Substitutions in a minibinder against gamma-glutamylcyclotransferase

The starting design was a helical minibinder of 65 residues, modelled with its third and fourth helices lying against strands and loops of a gamma-glutamylcyclotransferase from Paracoccaceae. All structures and binding effects described here were computed, and only experiments could confirm them.

Target sequence: MKQVLVFAYGLDLHPEEIGKLCPSAKPLARASARGWRIGFFGHSRVWDGAEESLIPDPDAHVPGVIYALAPSEAEMLEAARGVKLNGTGRYFHTPIDVVTEDGLSLGAVALIKTERRAERPPSRPYRDRIAEGARLHGLDPDYIAALAALPATEPAYPVPMAIQLPIFAGSCC

Starting binder sequence: MSNEDVYEIAKALKKDPELRELFKKVIIKAYKNGYYGQMSLLWRIARESGMSEIEIHREILKELQ

Predicted structure:
């Protein structure tokens, strides 16, 4: 069975976050997406703030991690991140070139925000979760510091918010 | 469109190299026209057909030079 290579640069950097969707996920390598920068768009009710994307930028690069995923787990990850086959999702799937730390060029799938016109800040817990994921993988300390310094907002309610049917709202009791 | 629809289209593409070449041209044109959201379906079909997504993307980038 063929594995799917996914380039994680945002929330999925965090082992606990990707592990919720892809329990067999293993990081293969630290890598960089050259010609891209990170930015934040839209609004997540779960985190009360914008979510990350890659933005074309020939003078920049985005550090991240390549995961090898089973096809079924890659599909679950895409669904959870709001990829929809009809093109109306929060994210879309695209192949990109990435370069590992030892110079190996690889093709990987990245998830990119469908709407990228107006940048908006992430919530502080979301931004910090991404920065912690980057730290746990040993990504460039200067990049981690830049992530942690990004403008962020305080959420109006506890995050991440549980997404449940109305009957499960009582589970907070 | 369902995952079942993707698999049925991909079966036809697997059987027909000429059809795969035509489909690749569809992908390239959709990218060049900026239909990025809709490309999720096209990339999924390509993957299920055994086509190389990254090789197609590299062809797109060469054509934009």
């Amino acid at each position: 069975m063929k594995q799917v290579l996914v380039f994680a640069y945002g929330l999925d950097l965090h082992p606990e976050e990707i592990g919720k969707l892809c329990p067999s996920a293993k990081p293969l390598a630290r890598a960089s997406a050259r010609g891209w920068r990170i930015g934040f768009f839209g609004h997540s009710r779960v985190w009360d703030g914008a979510e990350e994307s890659l933005i074309p930028d020939p003078d920049a690069h985005v550090p991240g991690v390549i995961y090898a995923l089973a096809p079924s787990e890659a599909e679950m990850l895409e669904a959870a991140r709001g990829v929809k086959l009809n093109g109306t999702g929060r994210y879309f799937h695209t192949p990109i070139d990435v370069v590992t730390e030892d110079g190996l060029s690889l093709g990987a799938v990245a998830l990119i925000k469908t709407e990228r016109r107006a940048e908006r800040p992430p919530s502080r817990p979301y931004r910090d979760r991404i920065a912690e994921g980057a730290r746990l993988h040993g990504l460039d300390p200067d990049y981690i510091a830049a992530l942690a310094a990004l403008p962020a907002t305080e959420p109006a309610y506890p995050v991440p918010m549980a997404i449940q049917l109305p009957i499960f709202a009582g589970s907070c009791c | 469109m369902s995952n079942e629809d993707v698999y049925e289209i991909a079966k036809a593409l697997k059987k027909d190299p000429e059809l795969r070449e035509l489909f690749k041209k569809v992908i390239i044109k959709a990218y060049k026209n900026g239909y990025y959201g809709q490309m999720s379906l096209l990339w999924r079909i390509a993957r299920e057909s055994g086509m190389s997504e990254i090789e197609i993307h590299r062809e797109i980038l060469k054509e934009l030079q």

On binder helix 3, Y36 rested on target F92, W43 lay over target H93 and P95, and S40 hydrogen-bonded to the H93 backbone. Binder L41 and R44 met target L85, with R44 also pairing with target E78. On helix 4, E53, I54 and H57 gathered around target P95, while R58 formed a salt bridge with target D97. Target E75 made a hydrogen bond with binder Y7 and sat near the like charge of binder E48. Each variant was built from, and compared with, the best design so far, called the baseline.

Y31W enlarged a helix 2 tyrosine that had no consistent contact with the target. Predicted binding was essentially unchanged, and the substitution was not kept. Both W31 and binder M39 now reached target F92, and W31 also touched target T94, but the added contact brought no evident benefit.

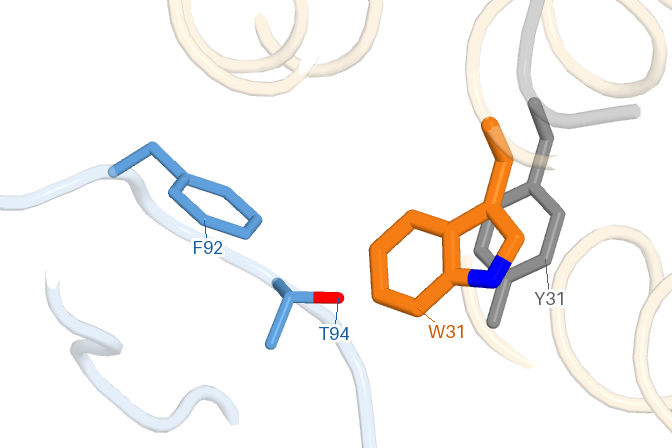
Y31W beside target F92 and T94, with the old side chain in gray, the new one in orange and target residues in blue. Each close-up shows one of several predicted models, with close polar atoms joined by dashes; a bond that most other predictions lack is treated as absent in the text.

S40L/L41P/R58K replaced the serine bonded to the target H93 backbone, the leucine against target L85 and the arginine paired with target D97. The result was a predicted loss. The binder could not be placed reliably on the target. Proline may have disrupted helix 3, and a leucine side chain cannot hydrogen-bond, but the individual effects were not separated.

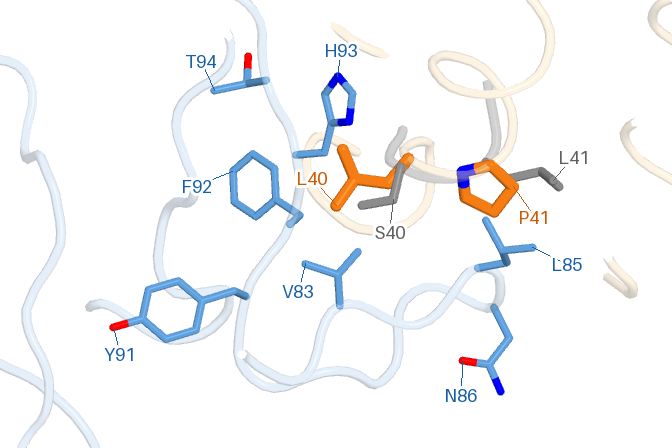
S40L and L41P superimposed on the baseline pose, near target L85, F92 and H93.

Y7A/L41I/H57V altered residues on helices 1, 3 and 4 that touched target E75, L85 and P95, respectively. A predicted loss followed, leaving the starting design as the baseline. No dependable binding arrangement emerged. Shortening two contact residues could have contributed, as could introducing β-branched side chains, which tend to suit helices less well.

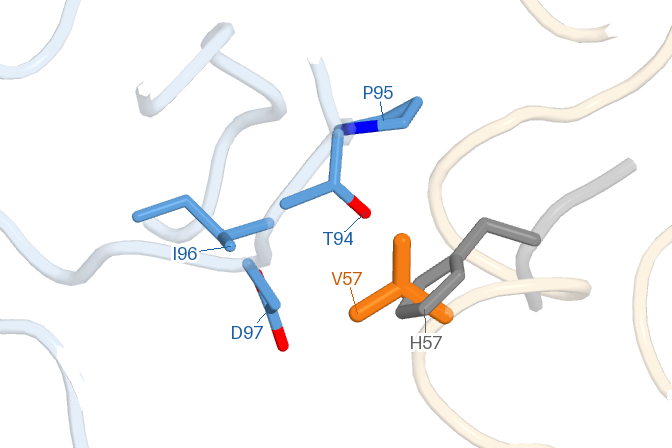
H57V beside target T94, P95, I96 and D97.

I54F put an aromatic ring on helix 4, where isoleucine had contacted target P95, I96, D97 and G107. It produced a predicted gain and became the baseline. F54 lay against target P95, G107 and A108, suggesting that a flat ring suited the strand surface left open by these small residues. Elsewhere, binder Y36 reached target T114, binder M39 met target F92, and binder W43 bonded to the target H93 backbone. Binder E48 also no longer sat close to target E75.

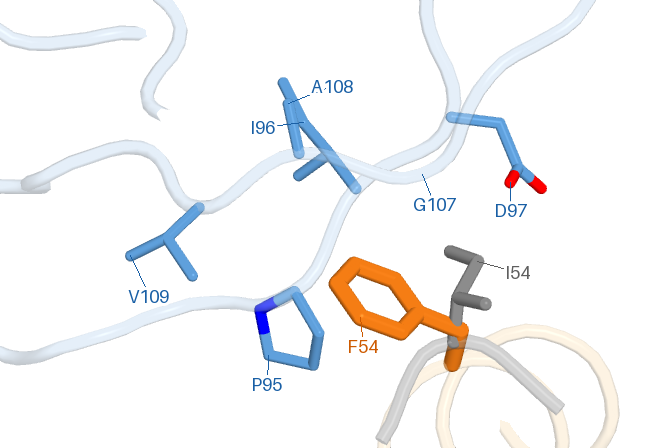
I54F among target P95, I96, D97, G107 and A108.

W43F exchanged the helix 3 tryptophan that covered target H93 and P95 and hydrogen-bonded to the H93 backbone. The predicted gain was large, and the substitution was carried forward with I54F. Phenylalanine kept both packing partners without the hydrogen bond. The smaller ring probably fitted this surface better, enough to outweigh the missing bond.

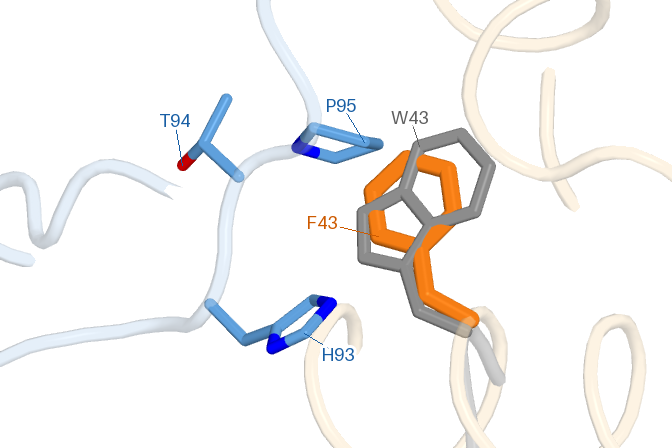
W43F next to target H93, T94 and P95.

M1W/Y36V/H57D changed the first residue, which had no lasting target contact, and two interface residues. In this baseline, Y36 touched target F92, T114 and R116, while H57 contacted target W36, T94 and P95 and bonded to the P95 backbone. The variant showed a large predicted loss. Its position on the target was uncertain, plausibly because two broadly contacting rings had been removed, although neither change was tested alone.

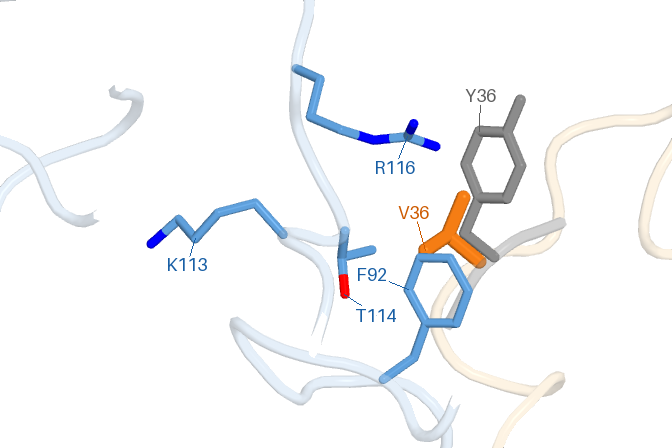
Y36V overlaid on the baseline pose, with target F92, T114 and R116.

S40H placed a ring where the small helix 3 serine bonded to the backbone of target H93. This single substitution caused a large predicted loss. No reliable complex was obtained. The close approach to the target backbone probably left room for a hydroxyl but not for histidine.

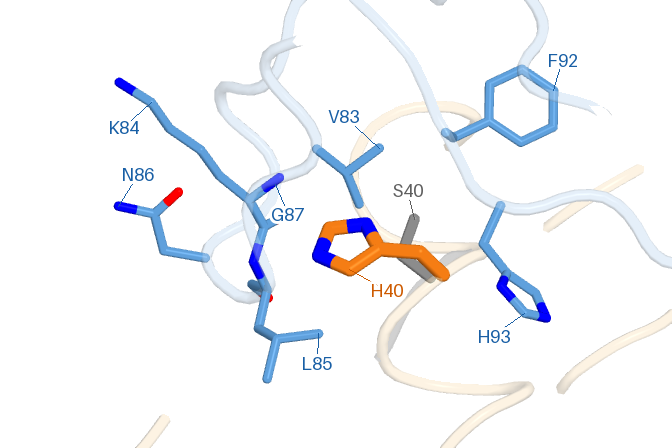
S40H superimposed on the baseline pose, near target V83, L85, F92 and H93.

In R47L/F54L/R58K, the replaced residues had supplied a hydrogen bond to target H93, a ring against target P95, I96, G107 and A108, and the salt bridge to target D97. The outcome was a large predicted loss, so I54F/W43F remained the baseline. The binding mode was unresolved. Removing the hydrogen bond, giving up the ring or shortening the charged side chain could each have mattered.

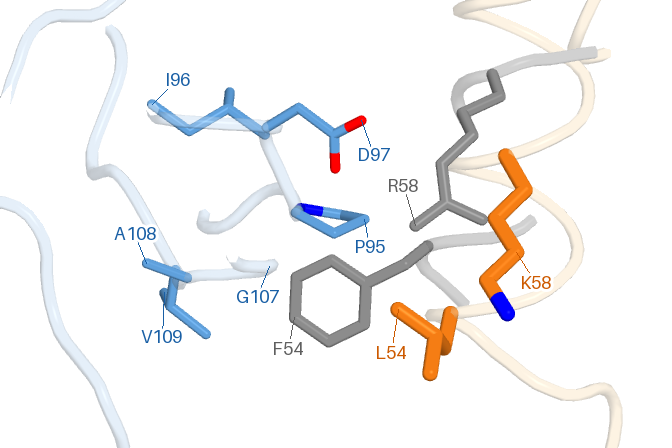
F54L and R58K beside target P95, I96, D97, G107 and A108.

K29E/R44K/F54W reversed a helix 2 charge outside the interface, replaced the arginine lying against target L85, and enlarged the ring over target P95, I96, G107 and A108. Together they gave a predicted gain, and all three entered the baseline. E29 made no steady contact and K44 still met target L85. W54 retained the ring's packing and added hydrogen bonds to the backbone of target I96 and A108, while binder E53 stopped packing against target H93. The new bonds were one possible explanation, but this variant could not assign the gain to any one substitution.

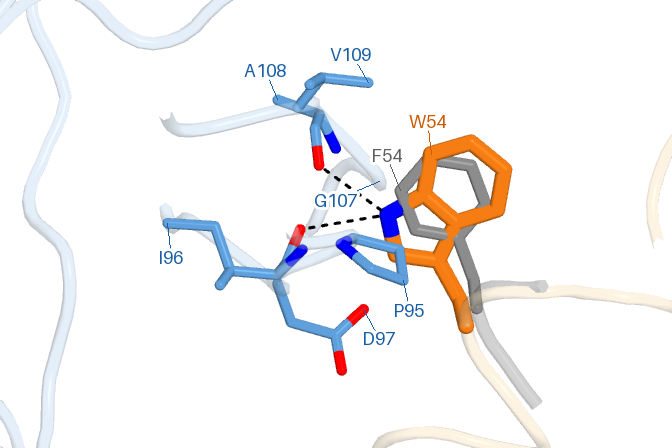
F54W among target P95, I96, G107 and A108.

N3L made a helix 1 position hydrophobic where asparagine had no regular target partner. The prediction hardly moved, and the baseline was retained. Leucine likewise stayed out of the interface, which probably explained the lack of effect.

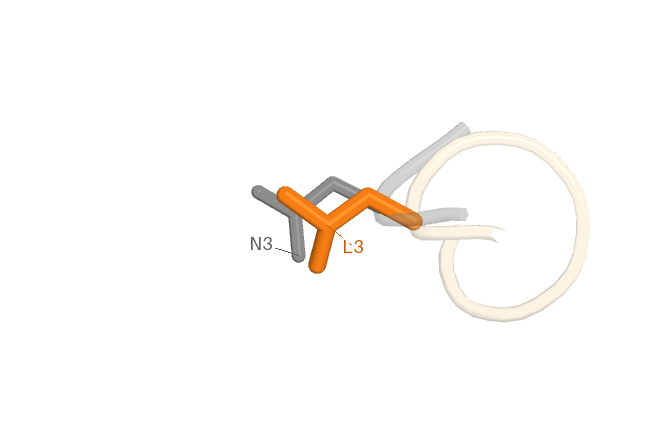
N3L, with no target residue near enough to be drawn.

M39L substituted a branched side chain for the helix 3 methionine resting on target F92. It brought a large predicted loss. The model gave no trustworthy placement of the binder. Since both residues are hydrophobic, methionine's reach and flexibility may have been what this site required.

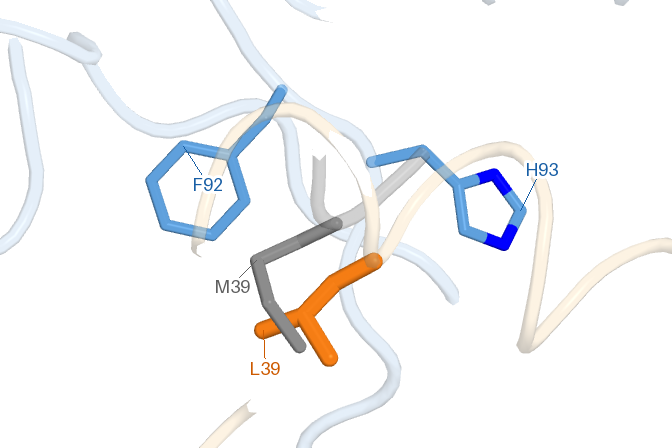
M39L next to target F92 and H93.

N3L/E53D/W54F combined the noncontacting helix 1 substitution with two on helix 4. E53 had hydrogen-bonded to target H93 and touched target P95, and W54 had covered the neighboring strands, bonding to target I96 and A108. A large predicted loss resulted, with no well-defined complex. Because N3L had been neutral alone, the helix 4 changes were the likelier cause; aspartate may have been too short to reach target H93.

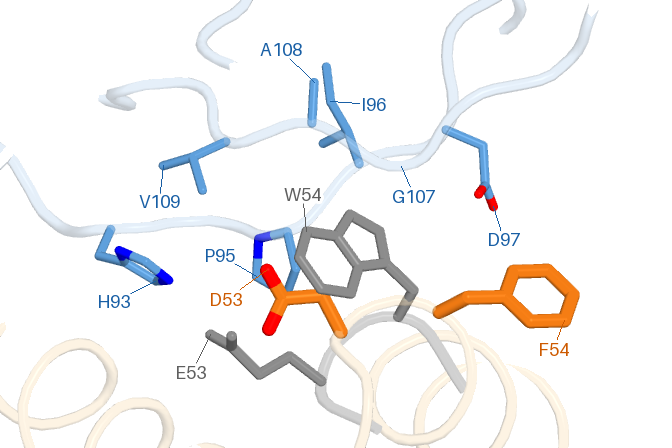
W54F and E53D overlaid on the baseline pose, near target H93, P95, I96 and A108.

R58Q removed the positive charge from the helix 4 residue paired with target D97. The predicted loss was large. Glutamine still hydrogen-bonded to D97, suggesting that a neutral partner could not replace the salt bridge. Packing also shifted: binder F43, W54 and H57 gained contacts with target T94, D97 and I96, respectively, while binder Y31, Y36 and W54 lost theirs with target F92, T114 and P95.

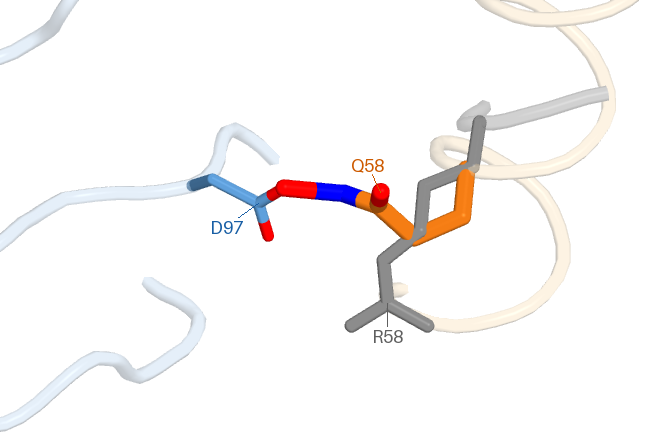
R58Q beside target D97.

W54F, on its own, restored phenylalanine where tryptophan lay on target P95, I96, G107 and A108 and bonded to the I96 and A108 backbone. There was no clear predicted gain or loss, and W54 stayed. F54 preserved the packing without the hydrogen bonds, and binder E53 again packed against target H93. Those bonds therefore appeared dispensable, so tryptophan could not be credited with the earlier gain. The result also pointed to E53D as the likely source of the loss in N3L/E53D/W54F.

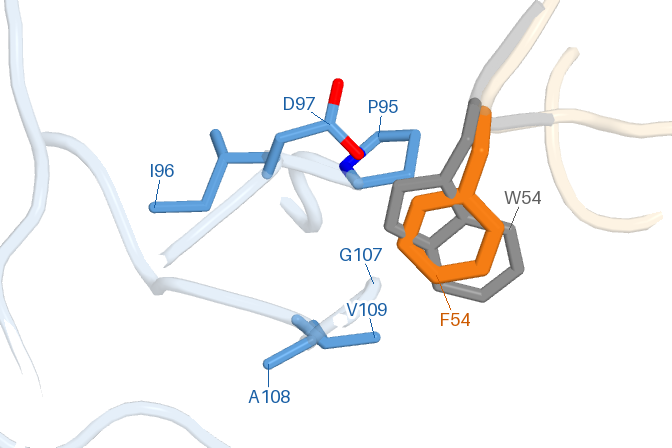
W54F among target P95, I96, G107 and A108.

R20K/M39L/W54F changed a noncontacting helix 2 arginine, the methionine on target F92 and the tryptophan on the strands around target P95. This combination led to a large predicted loss. K20 remained outside the interface, L39 still touched target F92, and F54 met target P95, G107 and A108. However, binder Y31 left target F92, and binder H57 traded target W36 and T94 for I96. The earlier single substitutions made M39L the most plausible cause.

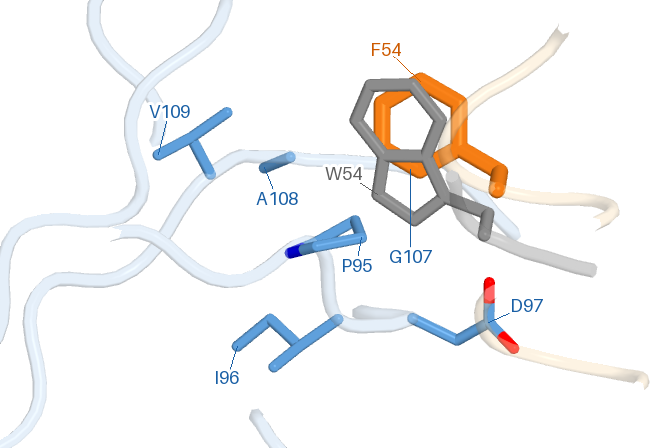
W54F beside target P95, I96, D97, G107 and A108.

L41F/F43M/R58V altered the leucine against target L85, the ring over target H93 and P95, and the arginine paired with target D97. It registered a large predicted loss, and the binder's placement was in doubt. Losing the salt bridge probably contributed, as with R58Q, although the two helix 3 changes may have added to the effect.

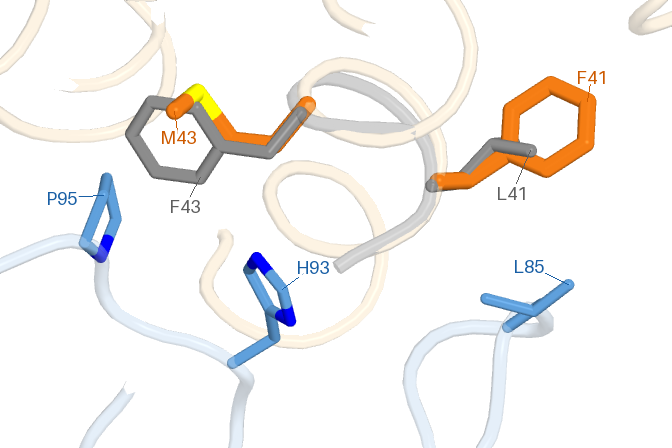
F43M and L41F superimposed on the baseline pose, with target L85, H93 and P95.

S40I introduced a branched hydrophobic residue in place of the serine bonded to the target H93 backbone. A large predicted loss ensued, without a credible bound arrangement. Histidine, isoleucine and, in combination, leucine had now all fared poorly here, consistent with a tight site that favored a small hydrogen-bonding side chain.

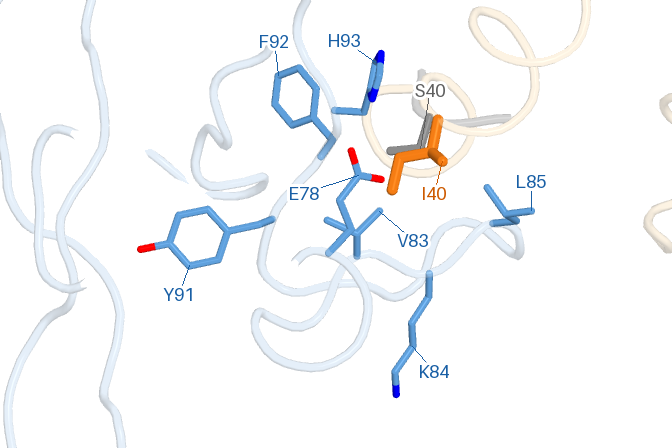
S40I overlaid on the baseline pose, near target V83, L85, F92 and H93.

K44Q replaced the helix 3 lysine lying along target L85 with a shorter, neutral residue. The change gave a predicted loss and was not kept. Glutamine only grazed L85. The longer hydrocarbon stems of lysine and arginine probably covered that leucine better, though loss of the positive charge may also have mattered.

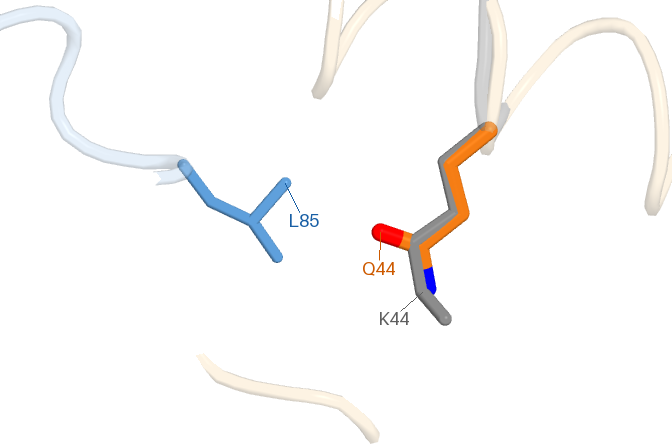
K44Q next to target L85.

The best design overall was K29E/W43F/R44K/I54W, which showed a large predicted gain over the starting design and a confidently modelled interface.

Final binder sequence: MSNEDVYEIAKALKKDPELRELFKKVIIEAYKNGYYGQMSLLFKIARESGMSEWEIHREILKELQ

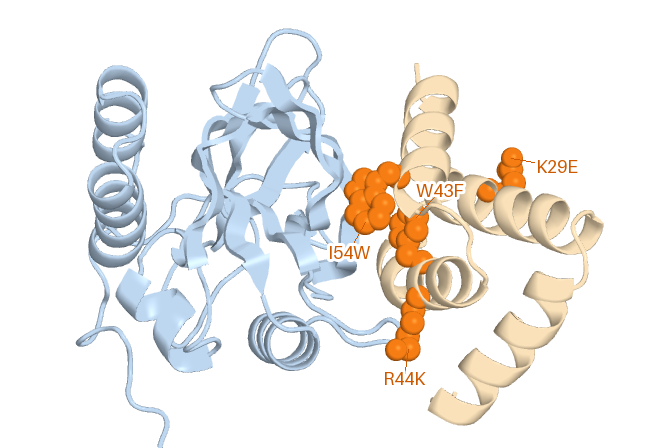
The whole final complex, with the target in pale blue, the binder in pale orange and side chains that differ from the start as orange spheres.

Taken together, the predictions favored a binder whose third and fourth helices covered the target strand from F92 to D97. The clearest improvements came from aromatic rings matched to their sites. At binder position 43, phenylalanine suited target H93 and P95 far better than tryptophan. At position 54, phenylalanine and tryptophan served about equally over target P95, G107 and A108. Single substitutions also supported keeping flexible M39 against target F92, small S40 at the target H93 backbone, a long, positive residue at position 44 along target L85, and charged R58 opposite target D97. Binder Y36, L41, R47, E53 and H57 also carried the interface, but evidence for keeping them came only from combined substitutions.

The predictions disfavored bulk at binder position 40, leucine at 39, glutamine at 44, a neutral residue at 58 and, less directly, a shorter acid at 53. Enlarging binder Y31, which met target F92 in the final design, offered no predicted advantage when tried in the starting design, and neither did the later addition of leucine at position 3, away from the interface.